Designing an antibody against the antitoxin PezA

The target is PezA, an antitoxin from Bacillota, and the sequence shown may be just one domain of it. The binder is an antibody Fv, numbered sequentially along each chain.

Target sequence: MYKRIKELRKALHFTQQEFADRIGIKRNTIANYETGRNEPIDAVISLICKEFNVNERWLRTGEGEMFLQMTRDEEIAAFIGGALAKETDSFKKRFISMLARLKESDWEVLERMVAGIKKD

Starting design: VH: EVQLVESGGGLVQPGGSLRLSCAASGFIFSGYSTHWVRQAPGKGLEWVASISNDDGYTSYADSVKGRFTISADTSKNTAYLQMNSLRAEDTAVYYCARLSKVSAFYWGQGTLVTVSS VL: DIQMTQSPSSLSASVGDRVTITCRASQSIYKALAWYQQKPGKAPKLLIYSASNLQSGVPSRFSGSRSGTDFTLTISSLQPEDFATYYCQQYLRLPYTFGQGTKVEIK

In silico complex, binder last:
């Protein structure tokens, strides 16, 4: 992970100070992350990924592309739009229709079920 | 306070060269990157080049690659844009800029470069 | 590269009018969008950063919003000093790109 933090900062063309400023931590803390002396906690990893639109799987494991093409909301919108654009009744269309009928309590259950995906 | 002062603009013929300077004050120069952004007369803004003042890492817009070189001298708190093989379409006001803490730009006042026969 | 499409290219308005300018990114930039005001012969001036945060010293009549990849600058009650050209800019990553600009003129 520490090598990819440096790769990300270089790809954004930030100095350590500029990178630290953007995420609200000290420059020296970024320096320690980039050497592997300290490992960022999950909250810091999430903040980096949110602020710079970074693929969390890539940052943690190296899998996939460095940058997301879309935010989470935009990924959901594109998924919904793609599924609805098909003229045939598909599993994706039926699944989206089911999601649209969920109560807020159902969404809480769903959130717990997919929490393991976030850890990946 | 943060100040960026560009200089070195002027009239030059096509194929000519010009060197712009960006004198910086009010911040630790080596802690930041310097960016050049240009604006052709009556037109919009175009990012041109960037340098990390600390380690000299550079990036260029495709429209200027191979012709322009950005550099920084931390002992003088000054960044430079060397412009070679100038073309009429390079005519613009050239701004130097630095990222704020929120990654938006602080801008200099600009210097005019005119490329005309 | 991330393209920024700004509209309208110009508009005419009267003092006191509500003015809305839009900008669309060709791909997700999350909140990494700034709005600048530029008057003739002057450098751009930052108004809004992170899509919706008002820069210090900027009047509260300016506001920004985001819906997906669509961004909006709003001037709630146009003042004489607001006649200028406005630009959006994505600053997620290089190459940094700007909208084409919107010239706000007096009617």
């Amino acid at each position: 992970m520490y090598k990819r933090i440096k790769e990300l900062r270089k790809a954004l063309h930030f100095t350590q100070q500029e990178f630290a400023d953007r995420i609200g931590i000290k420059r020296n803390t970024i320096a320690n992350y980039e050497t592997g002396r300290n490992e960022p906690i999950d909250a810091v990893i999430s903040l980096i990924c949110k602020e710079f639109n970074v693929n969390e799987r890539w940052l943690r494991t190296g899998e996939g592309e460095m940058f997301l093409q879309m935010t989470r909301d935009e990924e959901i919108a594109a998924f919904i739009g793609g599924a609805l654009a098909k003229e045939t009744d598909s599993f994706k269309k039926r699944f989206i229709s089911m999601l649209a009928r969920l109560k807020e309590s159902d969404w809480e259950v769903l959130e717990r079920m997919v929490a393991g995906i976030k850890k990946d | 306070e943060v100040q960026l002062v560009e200089s070195g603009g002027g009239l030059v013929q096509p194929g000519g060269s010009l060197r712009l300077s960006c004198a910086a004050s009010g911040f630790i120069f080596s802690g930041y990157s310097t960016h050049w952004v240009r604006q052709a007369p009556g037109k919009g803004l175009e990012w041109v080049a960037s340098i990390s003042n600390d380690d000299g890492y550079t990036s260029y817009a495709d429209s200027v690659k191979g012709r322009f070189t950005i550099s920084a001298d931390t002992s003088k708190n000054t960044a430079y844009l060397q412009m070679n093989s100038l073309r009429a379409e390079d005519t613009a006001v050239y701004y130097c800029a630095r990222l704020s803490k929120v990654s938006a730009f602080y801008w200099g006042q600009g210097t005019l470069v005119t490329v005309s026969s | 590269d991330i393209q920024m499409t700004q509209s309208p290219s110009s508009l005419s308005a009267s003092v006191g009018d509500r003015v809305t300018i839009t900008c669309r990114a060709s791909q997700s930039i999350y909140k990494a969008l700034a709005w600048y005001q530029q008057k003739p012969g002057k450098a751009p001036k930052l108004l809004i950063y992170s899509a919706s945060n008002l820069q210090s010293g900027v009047p509260s009549r300016f506001s920004g919003s985001r819906s997906g990849t669509d961004f909006t600058l709003t001037i709630s009650s146009l003042q004489p000093e607001d006649f200028a050209t406005y630009y959006c800019q994505q600053y997620l990553r290089l190459p940094y790109t700007f909208g084409q600009g919107t010239k706000v003129e007096i009617k």

The site is a patch of PezA helices and loops, running from Lys10 to Arg22 and taking in Lys50 to Asn53 and Phe67. All structures and binding outcomes here are computed predictions, not laboratory measurements.

Problem: The first design has threonine in place of heavy-chain Ser33, which hydrogen-bonds to the target's Glu18 and His13 backbone. Is it predicted to bind more tightly or more loosely than the starting design?

Solution: More tightly, so Thr33 is carried forward. It keeps those bonds and also rests against His13, which gains contacts with heavy-chain Ser50 and Ser52. The added methyl group probably improves the fit without sacrificing the hydroxyl.

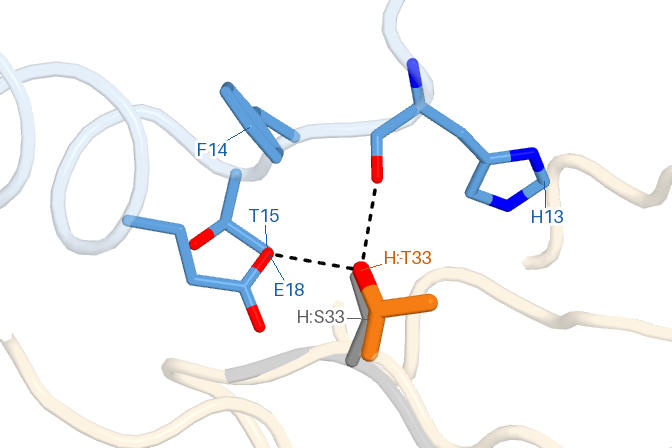
Heavy-chain threonine in place of Ser33 beside the target's His13 and Glu18, with the old side chain gray, the new one orange and target residues blue. These views use one predicted model apiece and draw its polar contacts as dashes; only those that persist from model to model count as bonds in the text.

Problem: Light-chain Tyr30 lies against the target's Lys50. With glycine in its place, should we expect an improvement?

Solution: No meaningful change is expected, and Tyr30 stays. Glycine only grazes the target's Asn53, so the ring's contact seems to contribute little.

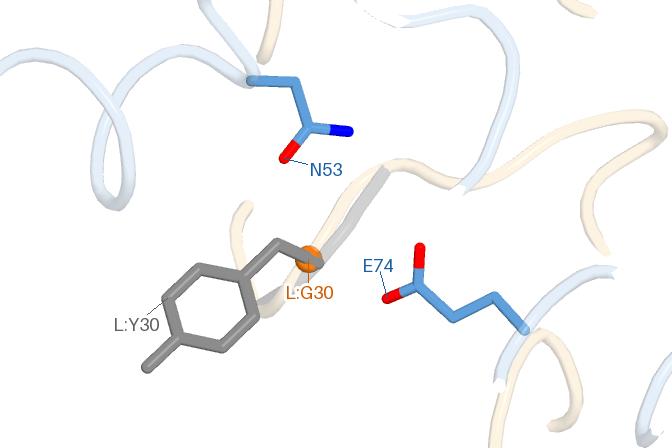
Light-chain glycine in place of Tyr30 near the target's Asn53 and Glu74, with the old binder laid onto the new pose.

Problem: Heavy-chain Gly31 hydrogen-bonds through its backbone to the target's Thr15. What happens to predicted binding with histidine in its place?

Solution: It likely stays put, and Gly31 remains. Histidine preserves the backbone bond and reaches the target's Gln17 and Arg27, but touching these flexible polar side chains apparently adds little.

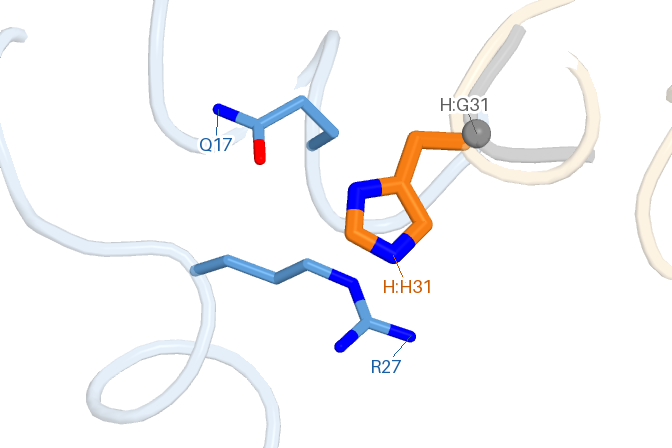
Heavy-chain histidine in place of Gly31, with the target's Gln17 and Arg27.

Problem: Heavy-chain Tyr32 sits against the target's Glu18. True or false: phenylalanine in its place weakens predicted binding.

Solution: False; it is roughly equal, and Tyr32 is retained. Phenylalanine makes the same contact, suggesting that the hydroxyl is dispensable.

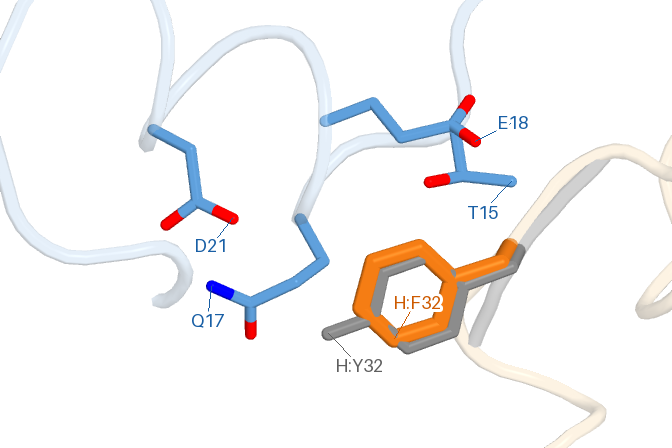
Heavy-chain phenylalanine in place of Tyr32, near the target's Gln17, Glu18 and Asp21.

Problem: This design has leucine in place of heavy-chain Thr33, which bonds to the target's His13 and Glu18, and valine in place of light-chain Tyr30, which touches its Lys50. Is modelled binding tighter or looser than in the best design so far?

Solution: Much looser, and neither mutation is kept. Leu33 meets the target's His13 and Phe14 but keeps only its backbone bond to Glu18, while Val30 touches Asn53. The binder shifts, and heavy-chain Ser50 and Ser52 lose His13. Since glycine was tolerated at light-chain position 30, trading the hydroxyl of Thr33 for bulk is the likelier cause, though it is not tested alone.

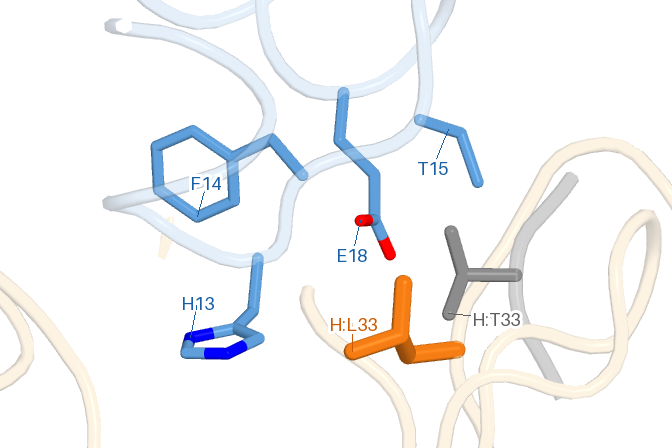
Heavy-chain leucine in place of Thr33, with the target's His13, Phe14, Thr15 and Glu18.

Problem: Heavy-chain Ser59 hydrogen-bonds to the target's His13, and light-chain Leu94 leans on the same residue. With aspartate in place of Ser59 and glutamate in place of Leu94, should we expect an improvement?

Solution: No, expect a decline; both are discarded. Glu94 bonds to His13, but Asp59 hardly reaches it. Heavy-chain Ser50 also loses His13, and heavy-chain Tyr57 loses the target's Lys10. Crowding acids around a possibly uncharged histidine may cost more in shed water than the new bond repays, although either mutation could be responsible.

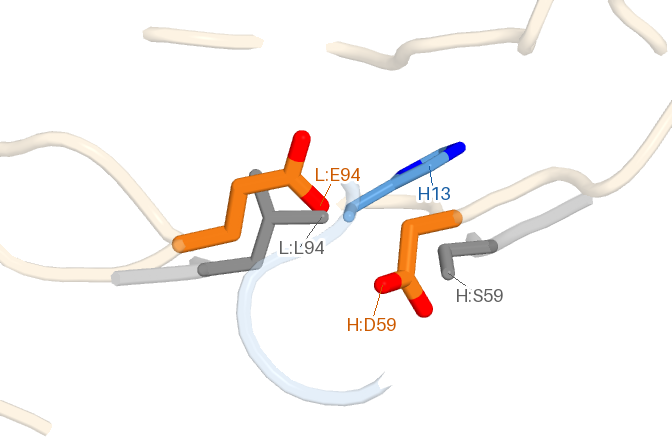
Light-chain glutamate in place of Leu94 and heavy-chain aspartate in place of Ser59, around the target's His13.

Problem: Heavy-chain Leu99, in CDR-H3, rests on the target's Phe14. What happens to predicted binding with arginine in its place?

Solution: It likely goes up, and Arg99 joins the best design so far. Arginine still lies along Phe14, forms a salt bridge with the target's Glu18 and hydrogen-bonds to the backbone of its Leu12 and His13. Its long stem seems to do leucine's job while its charged tip satisfies nearby oxygens, outweighing the loss of snug contact between heavy-chain Thr33 and His13.

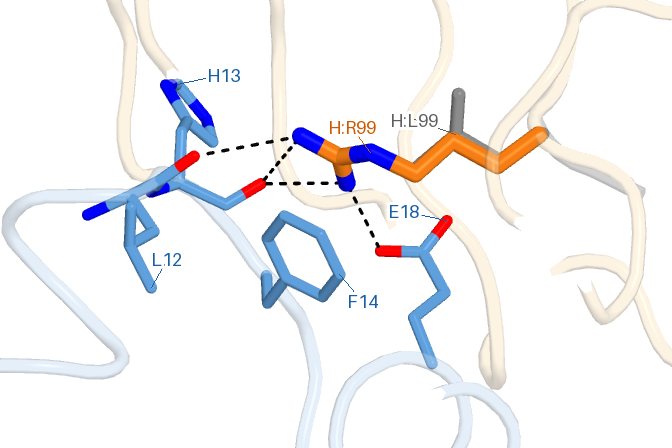
Heavy-chain arginine in place of Leu99, with the target's Leu12, His13, Phe14 and Glu18.

Problem: Light-chain Leu92 nestles against the target's Phe52 and Asn53. True or false: arginine in its place weakens predicted binding.

Solution: True, so Leu92 stays. Arginine bonds to the Phe52 backbone and touches the target's Phe67, but the binder shifts. Heavy-chain Ser52 loses its bonds to the target's His13, and heavy-chain Tyr57 leaves Lys10. A compact nonpolar side chain probably seats this loop better than a long charged one.

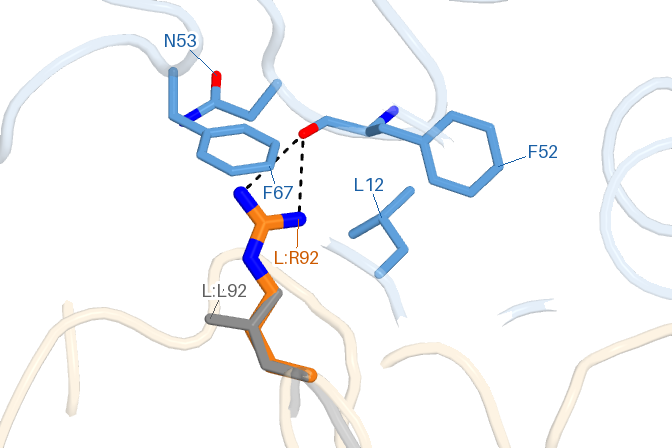
Light-chain arginine in place of Leu92 near the target's Phe52, Asn53 and Phe67, with the old binder laid onto the new pose.

Problem: Heavy-chain Ser52 hydrogen-bonds to the target's His13. With leucine in its place, is modelled binding tighter or looser?

Solution: Neither; it about matches the best design so far, which keeps Ser52. Leucine covers the target's His13, Phe14 and Thr15, while heavy-chain positions 52, 57 and 59 lose their bonds to His13. The added surface contact may roughly offset those losses.

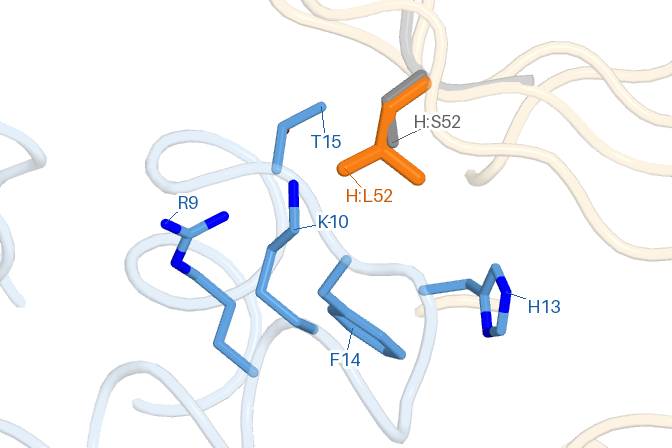
Heavy-chain leucine in place of Ser52, near the target's Lys10, His13, Phe14 and Thr15.

Problem: Heavy-chain Val102 and light-chain Ala32 each just brush the target's Arg22. With histidine in place of Val102 and asparagine in place of Ala32, should we expect an improvement?

Solution: Yes, improvement is expected, and both are carried forward. Asn32 hydrogen-bonds to Arg22 and the target's Glu51 backbone, whereas His102 remains at the margin. In the light chain, Ser28 gains a bond to the target's Asn53 and Tyr30 meets Glu51, though Tyr91 loses Arg22. An amide can both donate and accept hydrogen bonds, making Asn32 the plausible source of the gain, but the pair is never separated.

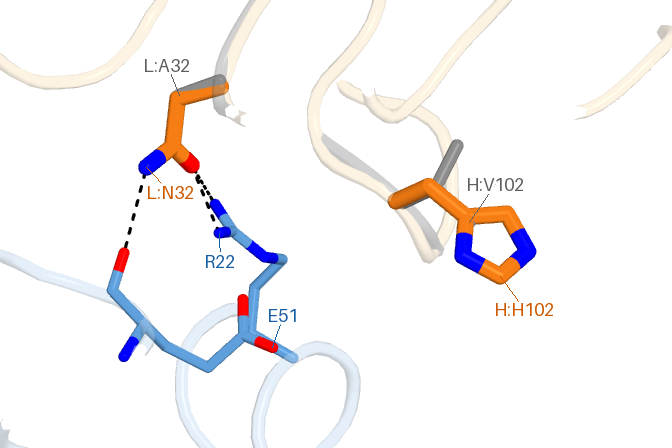
Light-chain asparagine in place of Ala32 and heavy-chain histidine in place of Val102, with the target's Arg22 and Glu51.

Problem: This design has histidine in place of heavy-chain Gly31, whose backbone bonds to the target's Thr15, and serine in place of heavy-chain Tyr57, which contacts its Lys10 and His13. What happens to predicted binding?

Solution: It likely stays put, and neither is adopted. His31 again reaches the target's Gln17 and Arg27. Ser57 scarcely meets Lys10 or His13, and heavy-chain Ser52 and Ser59 lose their bonds to His13. Heavy-chain Asp54 settles against Thr15, but the contacts do not clearly explain why the losses cost so little.

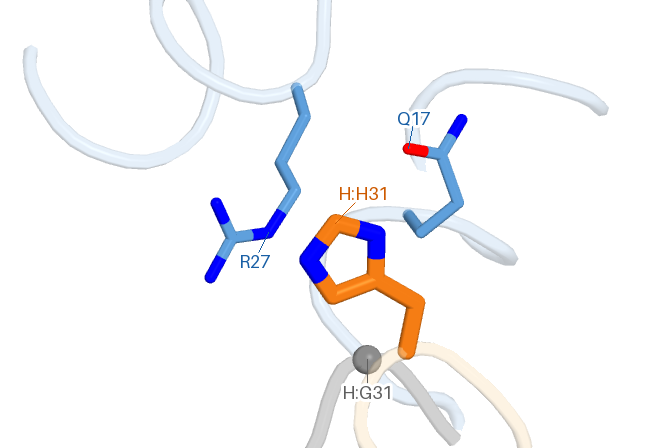
Heavy-chain histidine in place of Gly31, beside the target's Gln17 and Arg27.

Problem: Heavy-chain Asp54 only skims the target's Thr15. True or false: glutamate in its place weakens predicted binding.

Solution: False; it is roughly equal, and Asp54 remains. Glutamate finds no lasting partner, so this position probably has little to lose.

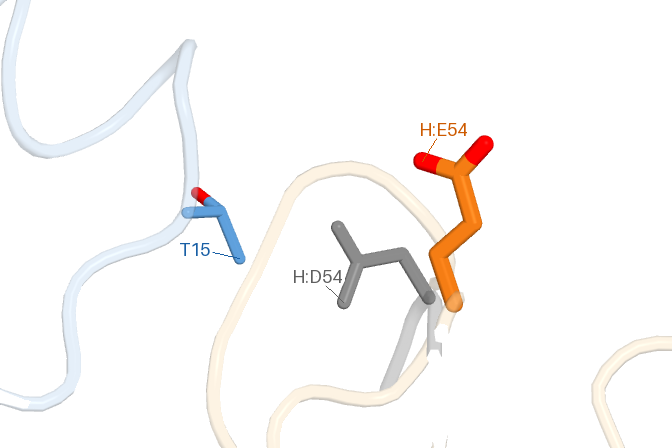
Heavy-chain glutamate in place of Asp54, with the target's Thr15.

Problem: Leucine again takes the place of heavy-chain Ser52, which bonds to the target's His13, now with heavy-chain His102 and light-chain Asn32 present. Is modelled binding tighter or looser?

Solution: Neither, and Ser52 stays. Leucine spreads over the target's Lys10, His13, Phe14 and Thr15, while heavy-chain positions 52 and 59 give up their bonds to His13. The trade again looks about even.

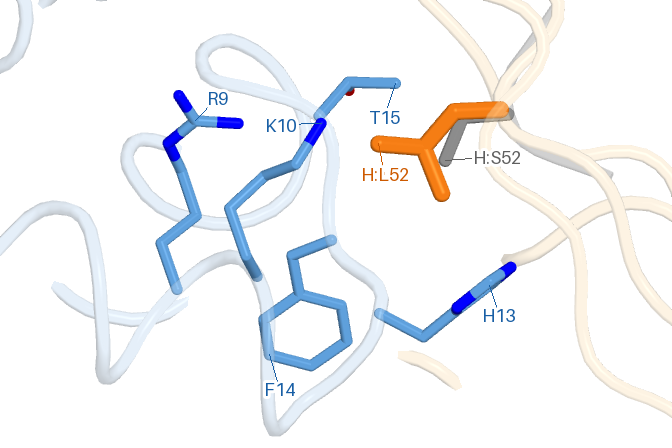
Heavy-chain leucine in place of Ser52, alongside the target's Lys10, His13, Phe14 and Thr15.

Problem: Heavy-chain Arg99 engages the target's Leu12, His13, Phe14 and Glu18, and light-chain Arg93 lies on its Phe67. With glutamate in place of Arg99 and phenylalanine in place of Arg93, should we expect an improvement?

Solution: No, expect a steep decline; both are discarded. Phe93 keeps the Phe67 contact, but Glu99 loses arginine's bonds and puts a negative charge beside Glu18. The binder shifts, pulling heavy-chain Ser52 out of its bonds to His13. The charge reversal is the probable cause, though a share from Phe93 cannot be excluded.

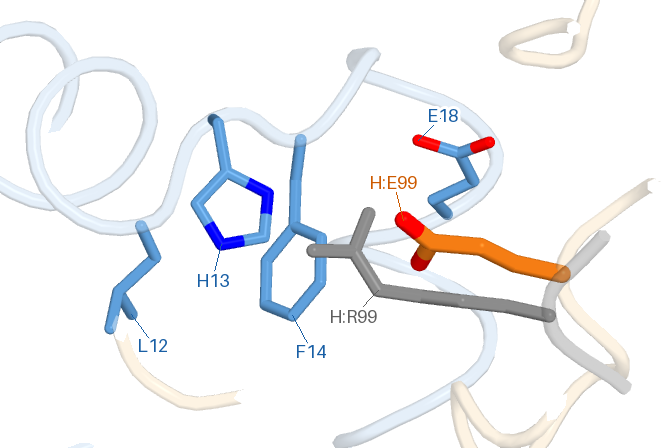
Heavy-chain glutamate in place of Arg99, with the target's Leu12, His13, Phe14 and Glu18.

The best design overall carries heavy-chain Thr33, Arg99 and His102 with light-chain Asn32. It is predicted to bind far better than the starting design, with a confidently modelled interface.

Final design: VH: EVQLVESGGGLVQPGGSLRLSCAASGFIFSGYTTHWVRQAPGKGLEWVASISNDDGYTSYADSVKGRFTISADTSKNTAYLQMNSLRAEDTAVYYCARRSKHSAFYWGQGTLVTVSS VL: DIQMTQSPSSLSASVGDRVTITCRASQSIYKNLAWYQQKPGKAPKLLIYSASNLQSGVPSRFSGSRSGTDFTLTISSLQPEDFATYYCQQYLRLPYTFGQGTKVEIK

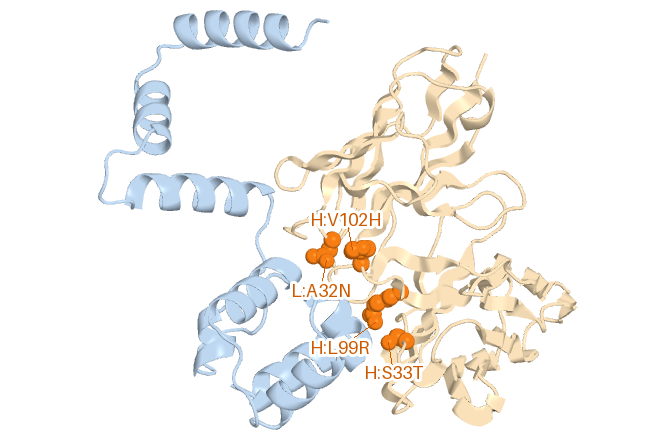
The whole final complex, with the target pale blue, the binder pale orange and side chains that differ from the start as orange spheres.

The predictions favor a binder anchored on the target's His13, Phe14 and Glu18, with a small hydroxyl-bearing side chain, preferably threonine, at heavy-chain position 33 and a long positive one, arginine, at 99. They also favor light-chain Asn32 bridging the target's Arg22 and Glu51, tested only together with heavy-chain His102, and a nonpolar leucine at light-chain position 92 against the target's Phe52. Heavy-chain positions 31, 32, 52, 54 and 57 and light-chain position 30 tolerate the substitutions described above, leaving aside the unresolved role of valine at 30.

The predictions argue against arginine at light-chain position 92. On the evidence of paired mutations, they also argue against bulk without a hydroxyl at heavy-chain position 33, a negative charge facing the target's Glu18, and acids crowded around its His13.